# Mutations in a minibinder against a DUF6879 domain-containing protein

The target is a DUF6879 domain-containing protein from Pseudonocardiaceae.

Target sequence: MSTWVLPGAEFEELLRSFRHRAWRWECQGTYRQPAEAEPWRRWRAGEPDDLTWLRPWLDEVATATRAGRIFSRVRVFRDPPTEYQRWQLDVSPANIAAGEDLRVLTQVEADALGLPARDFWLFDETKVALMHFENQRFAGTEIIASPGEVNRYRAWRDIAYDHAIPLMVYLHDLTQRSR

Starting binder sequence: MSKEIKEMVEILKELKEAKTKEEKKKVYEKFEEAFEKAMKDEKARKALVELLKALKGKVPPTLRAFVDDVIENPEAYPAAAPHVLVFEGLLELV

In silico complex, binder last:
Amino acid sequence: MSTWVLPGAEFEELLRSFRHRAWRWECQGTYRQPAEAEPWRRWRAGEPDDLTWLRPWLDEVATATRAGRIFSRVRVFRDPPTEYQRWQLDVSPANIAAGEDLRVLTQVEADALGLPARDFWLFDETKVALMHFENQRFAGTEIIASPGEVNRYRAWRDIAYDHAIPLMVYLHDLTQRSR
Amino acid sequence: MSKEIKEMVEILKELKEAKTKEEKKKVYEKFEEAFEKAMKDEKARKALVELLKALKGKVPPTLRAFVDDVIENPEAYPAAAPHVLVFEGLLELV
Repeated sequence: MSTWVLPGAEFEELLRSFRHRAWRWECQGTYRQPAEAEPWRRWRAGEPDDLTWLRPWLDEVATATRAGRIFSRVRVFRDPPTEYQRWQLDVSPANIAAGEDLRVLTQVEADALGLPARDFWLFDETKVALMHFENQRFAGTEIIASPGEVNRYRAWRDIAYDHAIPLMVYLHDLTQRSR
Repeated sequence: MSKEIKEMVEILKELKEAKTKEEKKKVYEKFEEAFEKAMKDEKARKALVELLKALKGKVPPTLRAFVDDVIENPEAYPAAAPHVLVFEGLLELV
């Protein structure tokens, strides 16, 4: 039987309490997160963005990274990237500068590798937060801690991470093709 | 130009020559390692901050405020983290 963790403070505590590694499988083409609504609107309108809205997360990542705790993720990009994903590419170098280990697979690659279509976090090799979305908005996680089930997610993480390329390499290749 | 910065420039020239995703991944990892090593040396780190000041105009606009944060407080960032800012700025020059 799985434990549910709601969005907000409860989920944020999971992100603060891991000891060694938090790894994210990020496989949707678009997300509707409340904190992103206004910056997303500005970006589509061509308005400047100083990333003030992202700073609390960047500060948390930098703090964790200085303490030797690792935030890492693989993102699945459509080809061509969705409009949301093009915005992510403008923003994500700031995440890397704060300490995130960000890598990329294409959708074709993820499908060929048999990787799952649902987002999750893997904490400290022992706990999975399987993410649920309603209308692209994060709605909570199912906590999975049984070793047999967790081992399946760890295997997917190993495959995904092994085949993914650094986001900055992906971005460089993408900008070369559009030039 | 410091020895460490010269090394990073040569690695970025290798990136422009690389053809496959695997080659590019290896060269990028080499850049990350060279940057991390340079950040552990106080003299090289100071040279990297001066480089960032010179490169700020080449960094994408969305990242320029972050460049300012790194310049103001370079020791607050872990060894790997600011590499992306130097990568972006130097790649324009090679």

All structures and effects described here come from a prediction model rather than from measurement, and real binding may differ.

## Leu12Ile

When Leu12Ile is introduced into the starting design, which serves as the initial template, predicted binding is essentially unchanged. Position 12 lies in binder helix 1, where neither leucine nor its isomer makes a stable contact with the target. The template keeps Leu12.

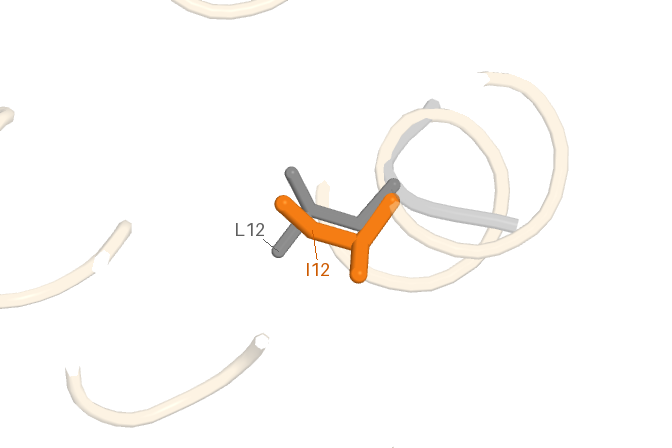
Leu12Ile, with the old side chain in gray and the new one in orange; target residues, blue in close-ups, are too distant to appear here. Each close-up shows one of several predicted models, with close polar atoms joined by dashes; some don't hold up in repeat predictions, and the text doesn't count them.

## Ala81Phe/Val84Trp

For the Ala81Phe/Val84Trp mutant, predicted affinity is much worse. In helix 5 of the template, Ala81 rests on target Ala97, and Val84 sits against target Pro93, Ile96, Ala97 and Met168. Phe81 only grazes Ala97, while Trp84 keeps Pro93 and Met168 and hydrogen-bonds to the Pro93 backbone, but loses Ile96 and Ala97.

Contacts also shift elsewhere, with binder Ala79 replacing Pro78 against target Thr65. The added bulk may disturb a close fit, although neither mutation can be blamed individually. Both are discarded.

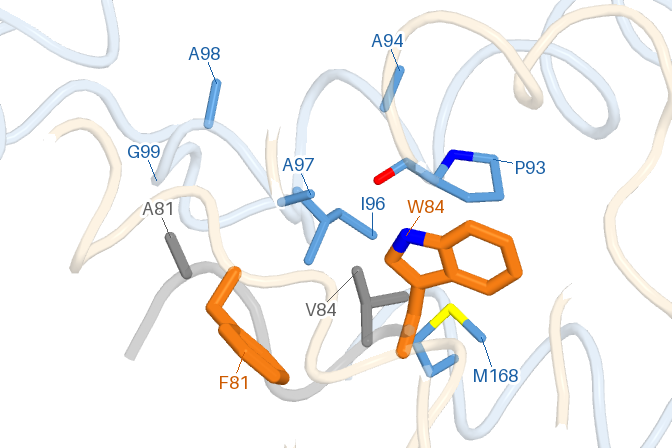
Ala81Phe/Val84Trp with target Pro93, Ile96, Ala97 and Met168.

## Met8Leu

The predicted outcome for Met8Leu, with the template as the point of comparison, is a gain in binding. Neither residue at this helix 1 position engages the target consistently, so the contacts do not explain the result. An effect on the binder's internal packing is one possibility. This mutant becomes the template.

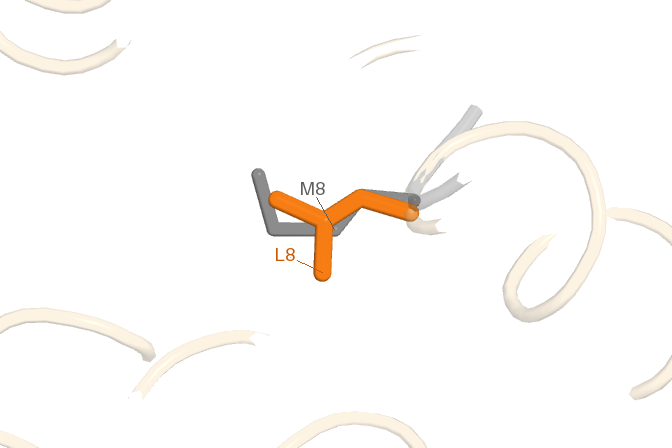
Met8Leu, with no target residue near enough to be shown.

## Leu63Asp

Leu63Asp appears, in the prediction, to hurt binding severely. Leu63 in binder helix 4 lies against target Pro93 and Ala94, whereas the mutant cannot be placed on the target with confidence. A likely reason is that a short, charged side chain covers this nonpolar patch poorly and is costly to remove from water. Leu63 stays.

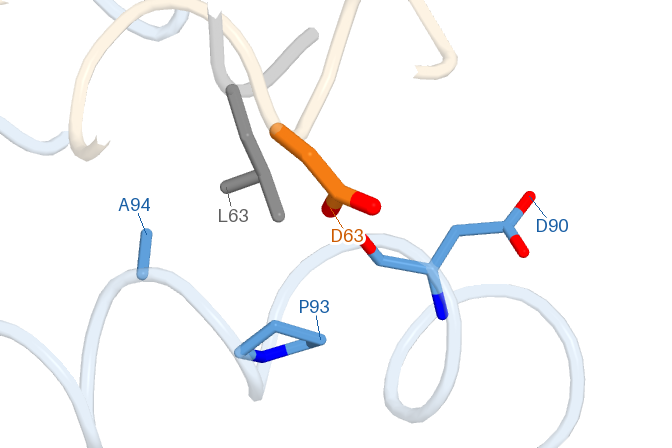
Leu63Asp with target Asp90, Pro93 and Ala94.

## Ala81Ser

Given Ala81Ser, the mutant is expected to roughly equal the template in binding. Serine touches target Ala97 as alanine does, suggesting that this helix 5 site tolerates a hydroxyl group on a small side chain. The mutation is not carried forward.

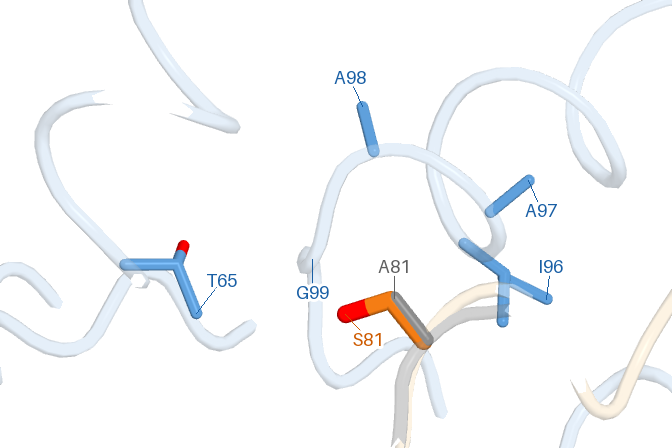
Ala81Ser with target Thr65 and the stretch from Ile96 to Gly99.

## Phe35Val/Leu91Phe

Tighter binding is computed for Phe35Val/Leu91Phe. Position 35 in helix 2 has no persistent target contact before or after. In helix 5, Phe91 takes over the contact of Leu91 with target His172, and binder Phe66 additionally reaches target Ala94. An aromatic ring may suit the histidine better than leucine does, but an indirect contribution from Val35 cannot be excluded. Both mutations join Met8Leu in the template.

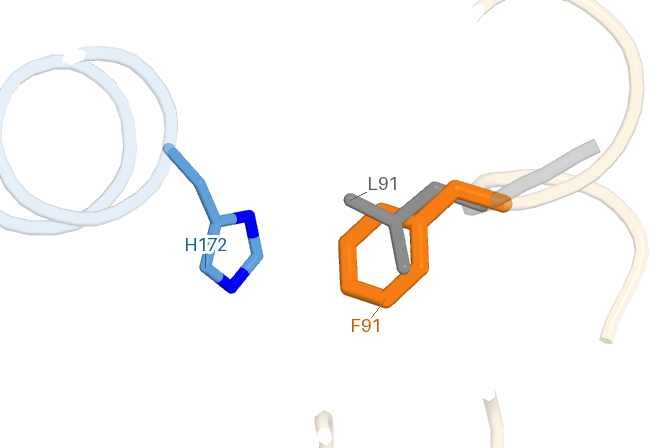
Leu91Phe beside target His172.

## Lys24His/Tyr77Ile

When Lys24His/Tyr77Ile is introduced into the template, predicted binding is greatly weakened. Lys24 in helix 2 lies along target Val169 and forms a salt bridge with target Asp173, while Tyr77, in a binder loop, hydrogen-bonds to the backbone of target Ala97. The mutant yields no reliable bound arrangement. Histidine is shorter than lysine and mostly neutral, and the isoleucine side chain cannot hydrogen-bond, so either change could be responsible. Neither is kept.

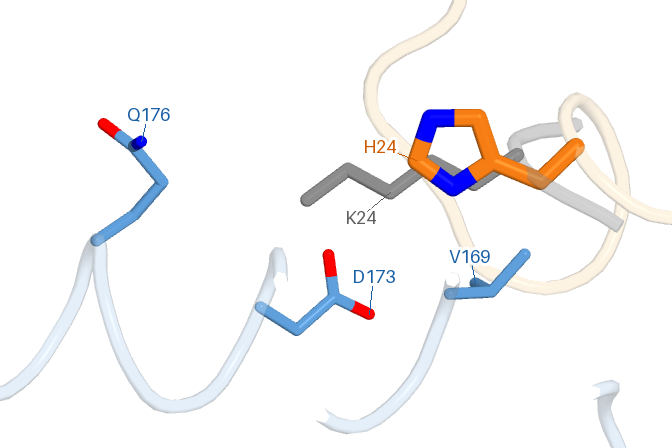
Lys24His with target Val169, Asp173 and Gln176.

## Glu29Asp/Phe87Tyr

For Glu29Asp/Phe87Tyr, modelled affinity is maintained. Glu29 in helix 2 forms a salt bridge with target Arg103, which the shorter aspartate hardly reaches. Tyr87 in helix 5 preserves the contact of Phe87 with target Met168. Elsewhere some packing is lost, and hydrogen bonds appear from binder Lys21, Glu75 and Tyr77 to target His163, Arg66 and Arg55, respectively. These changes may offset one another, and the template is unchanged.

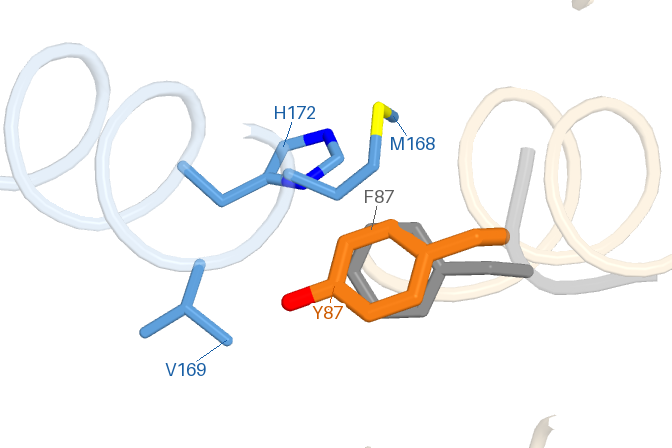
Phe87Tyr with target Met168, Val169 and His172.

## Asp69Tyr

Relative to the template, the predicted binding outcome for Asp69Tyr is neutral. Asp69 in helix 4 pairs with target Arg55, and tyrosine gives up this salt bridge without finding a lasting contact of its own. The bridge therefore seems dispensable, as is common for charge pairs exposed to water. The template retains Asp69.

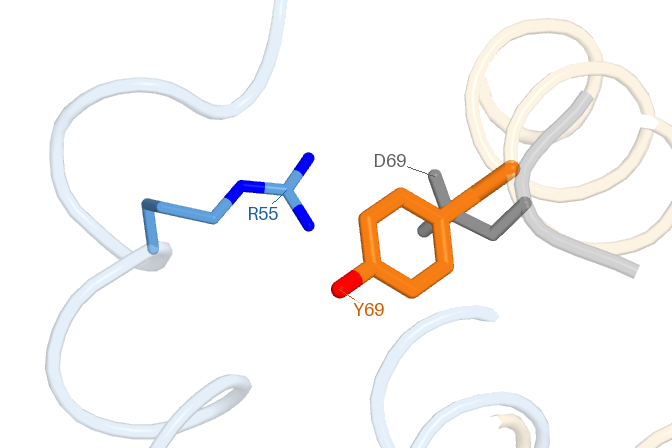
Asp69Tyr beside target Arg55.

## Glu88Leu

In the model, Glu88Leu seems to hurt binding. Both side chains at this helix 5 position lean on target Met168, but in the mutant binder Phe66 loses its contact with target Ala94. The local contacts offer no clear explanation, though a small shift of the binder may contribute. The mutation is dropped.

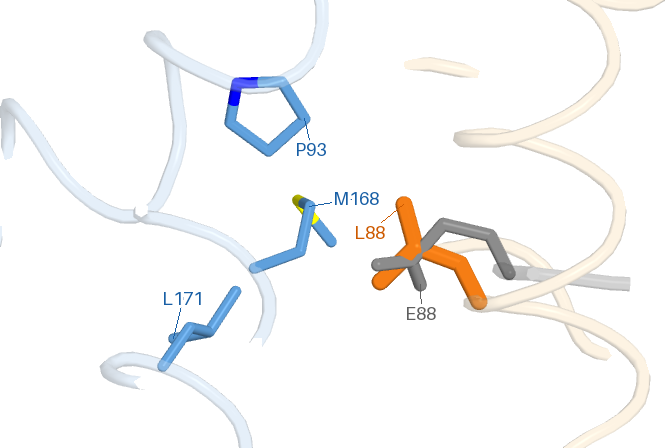
Glu88Leu with target Pro93, Met168 and Leu171.

## Lys24His/Phe66Tyr

Given Lys24His/Phe66Tyr, the mutant is expected to fall far short of the template in binding. His24 still touches target Val169, but a hydrogen bond replaces the salt bridge to target Asp173. Phe66 in helix 4 covers target Leu58, Ala94, Ala97 and Ala98; Tyr66 gains a hydrogen bond to the Ala94 backbone and loses Leu58 and Ala98.

Both mutants containing Lys24His fare very poorly, which casts suspicion on it without isolating it. The tyrosine hydroxyl may also be ill suited to a nonpolar patch. Neither mutation is adopted.

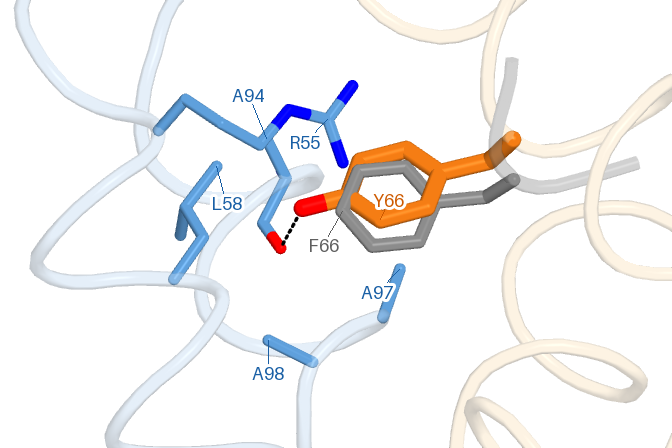
Phe66Tyr with target Arg55, Leu58, Ala94, Ala97 and Ala98.

## Lys21Tyr/Tyr28Met

Much weaker binding is computed for Lys21Tyr/Tyr28Met. In helix 2 of the template, Lys21 forms a salt bridge with target Glu109 and touches target Ile165, while Tyr28 lies across target Pro166, Met168 and Val169. The mutant's position on the target is too uncertain to assign contacts. Loss of the charge, the ring at position 28 or both could account for this, and the template stands.

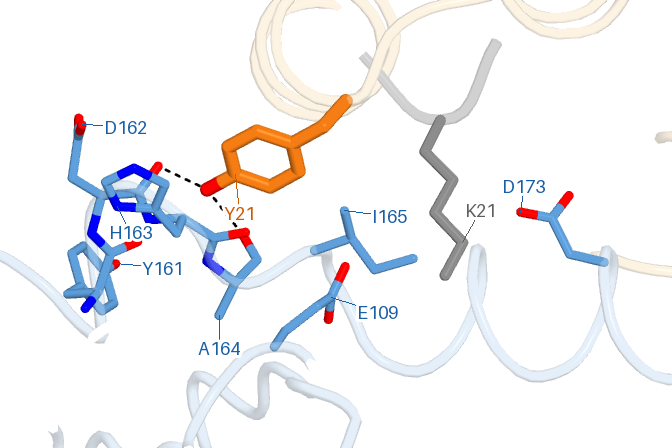
Lys21Tyr in the double mutant, with target Glu109, Asp173 and the stretch from Tyr161 to Ile165.

## Tyr28Met

The predicted outcome for Tyr28Met alone, compared with the template, is a large loss of binding. Methionine still meets target Pro166 and Val169 but no longer Met168, and binder Phe66 loses target Ala98. New hydrogen bonds from binder Lys21 and Tyr77 do not compensate. The broad ring probably fills this site better than a flexible chain, and its removal may be enough to explain the preceding result. Tyr28 is retained.

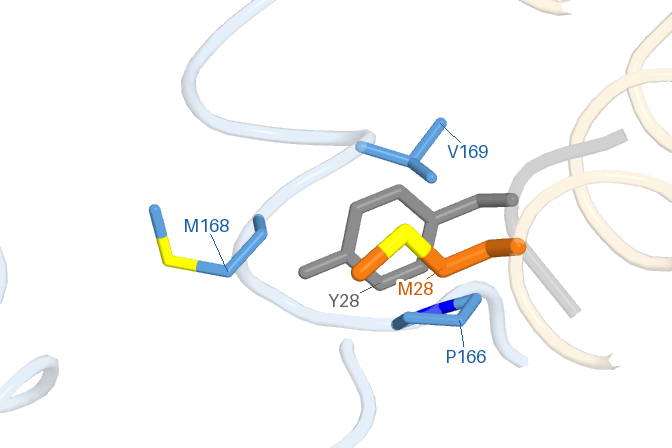
Tyr28Met with target Pro166, Met168 and Val169.

## Lys21Tyr

For Lys21Tyr alone, predicted affinity is worse, though less markedly than for Tyr28Met. Tyrosine keeps the contact with target Ile165 but forfeits the salt bridge to Glu109. The bridge between binder Glu29 and target Arg103 also disappears, while binder Phe87 gains a contact with target His172. The lost charge pairs plausibly outweigh the added packing, and Lys21 stays.

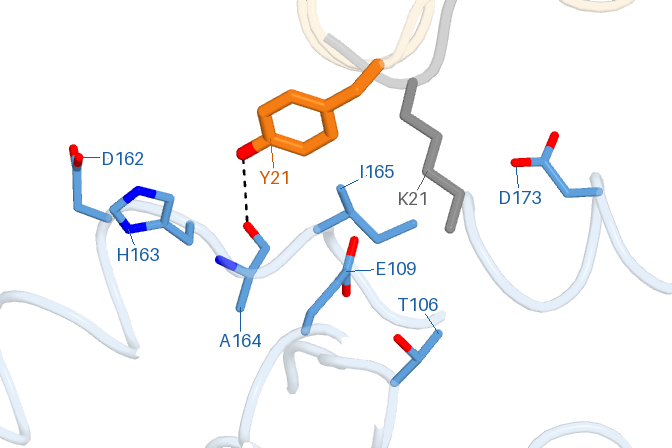
Lys21Tyr alone, with nearby target residues including Glu109, His163 and Ile165.

## Phe66Trp

Measured against the template, the predicted outcome for Phe66Trp is a loss of binding. Tryptophan remains against target Leu58, Ala97 and Ala98 but loses Ala94, suggesting that the larger ring fits this patch less well than phenylalanine. The mutation is not taken up.

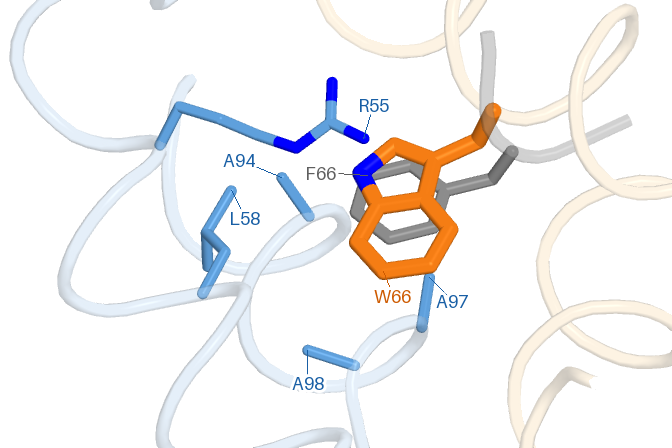
Phe66Trp with target Arg55, Leu58, Ala94, Ala97 and Ala98.

## Met8Leu/Phe35Val/Leu91Phe and the target's preferences

The best design carries Met8Leu/Phe35Val/Leu91Phe. It is predicted to bind far better than the starting design, and its interface is modelled with confidence.

Final binder sequence: MSKEIKELVEILKELKEAKTKEEKKKVYEKFEEAVEKAMKDEKARKALVELLKALKGKVPPTLRAFVDDVIENPEAYPAAAPHVLVFEGLFELV

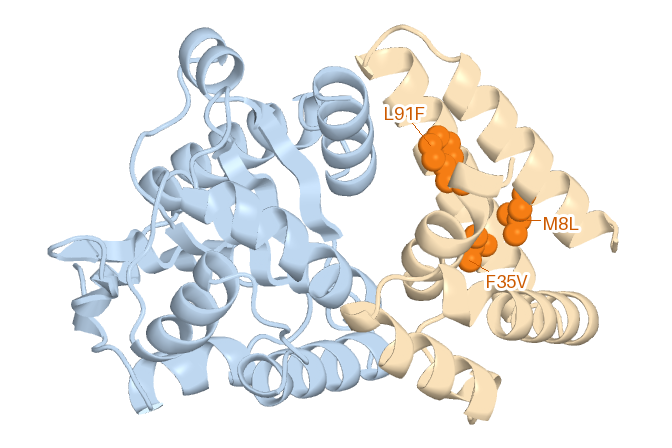
The final complex, with the target in pale blue, the binder in pale orange and the side chains of Met8Leu/Phe35Val/Leu91Phe as orange spheres.

The predictions favor a binder that closely covers two largely nonpolar areas of the target. Around target Pro93 to Ala98, they favor hydrophobic Leu63 and a ring the size of Phe66, together with a small residue at binder position 81 and compact Val84, although bulk at these last two is tested only jointly. Around target Pro166 to His172, they favor aromatic Tyr28 and accept phenylalanine or tyrosine at binder position 87. Phe91 is favored in combination with Val35, and Leu8 helps without any direct contact.

Among the binder's charged residues, the predictions favor Lys21 opposite target Glu109, glutamate over leucine at position 88 and, less certainly, Lys24 opposite target Asp173. The salt bridges of binder Glu29 and Asp69 appear less important. The main changes to avoid are a negative charge at position 63, large rings at both 81 and 84, tryptophan at 66, loss of the ring at 28 and removal of the lysines that face the target's acidic residues.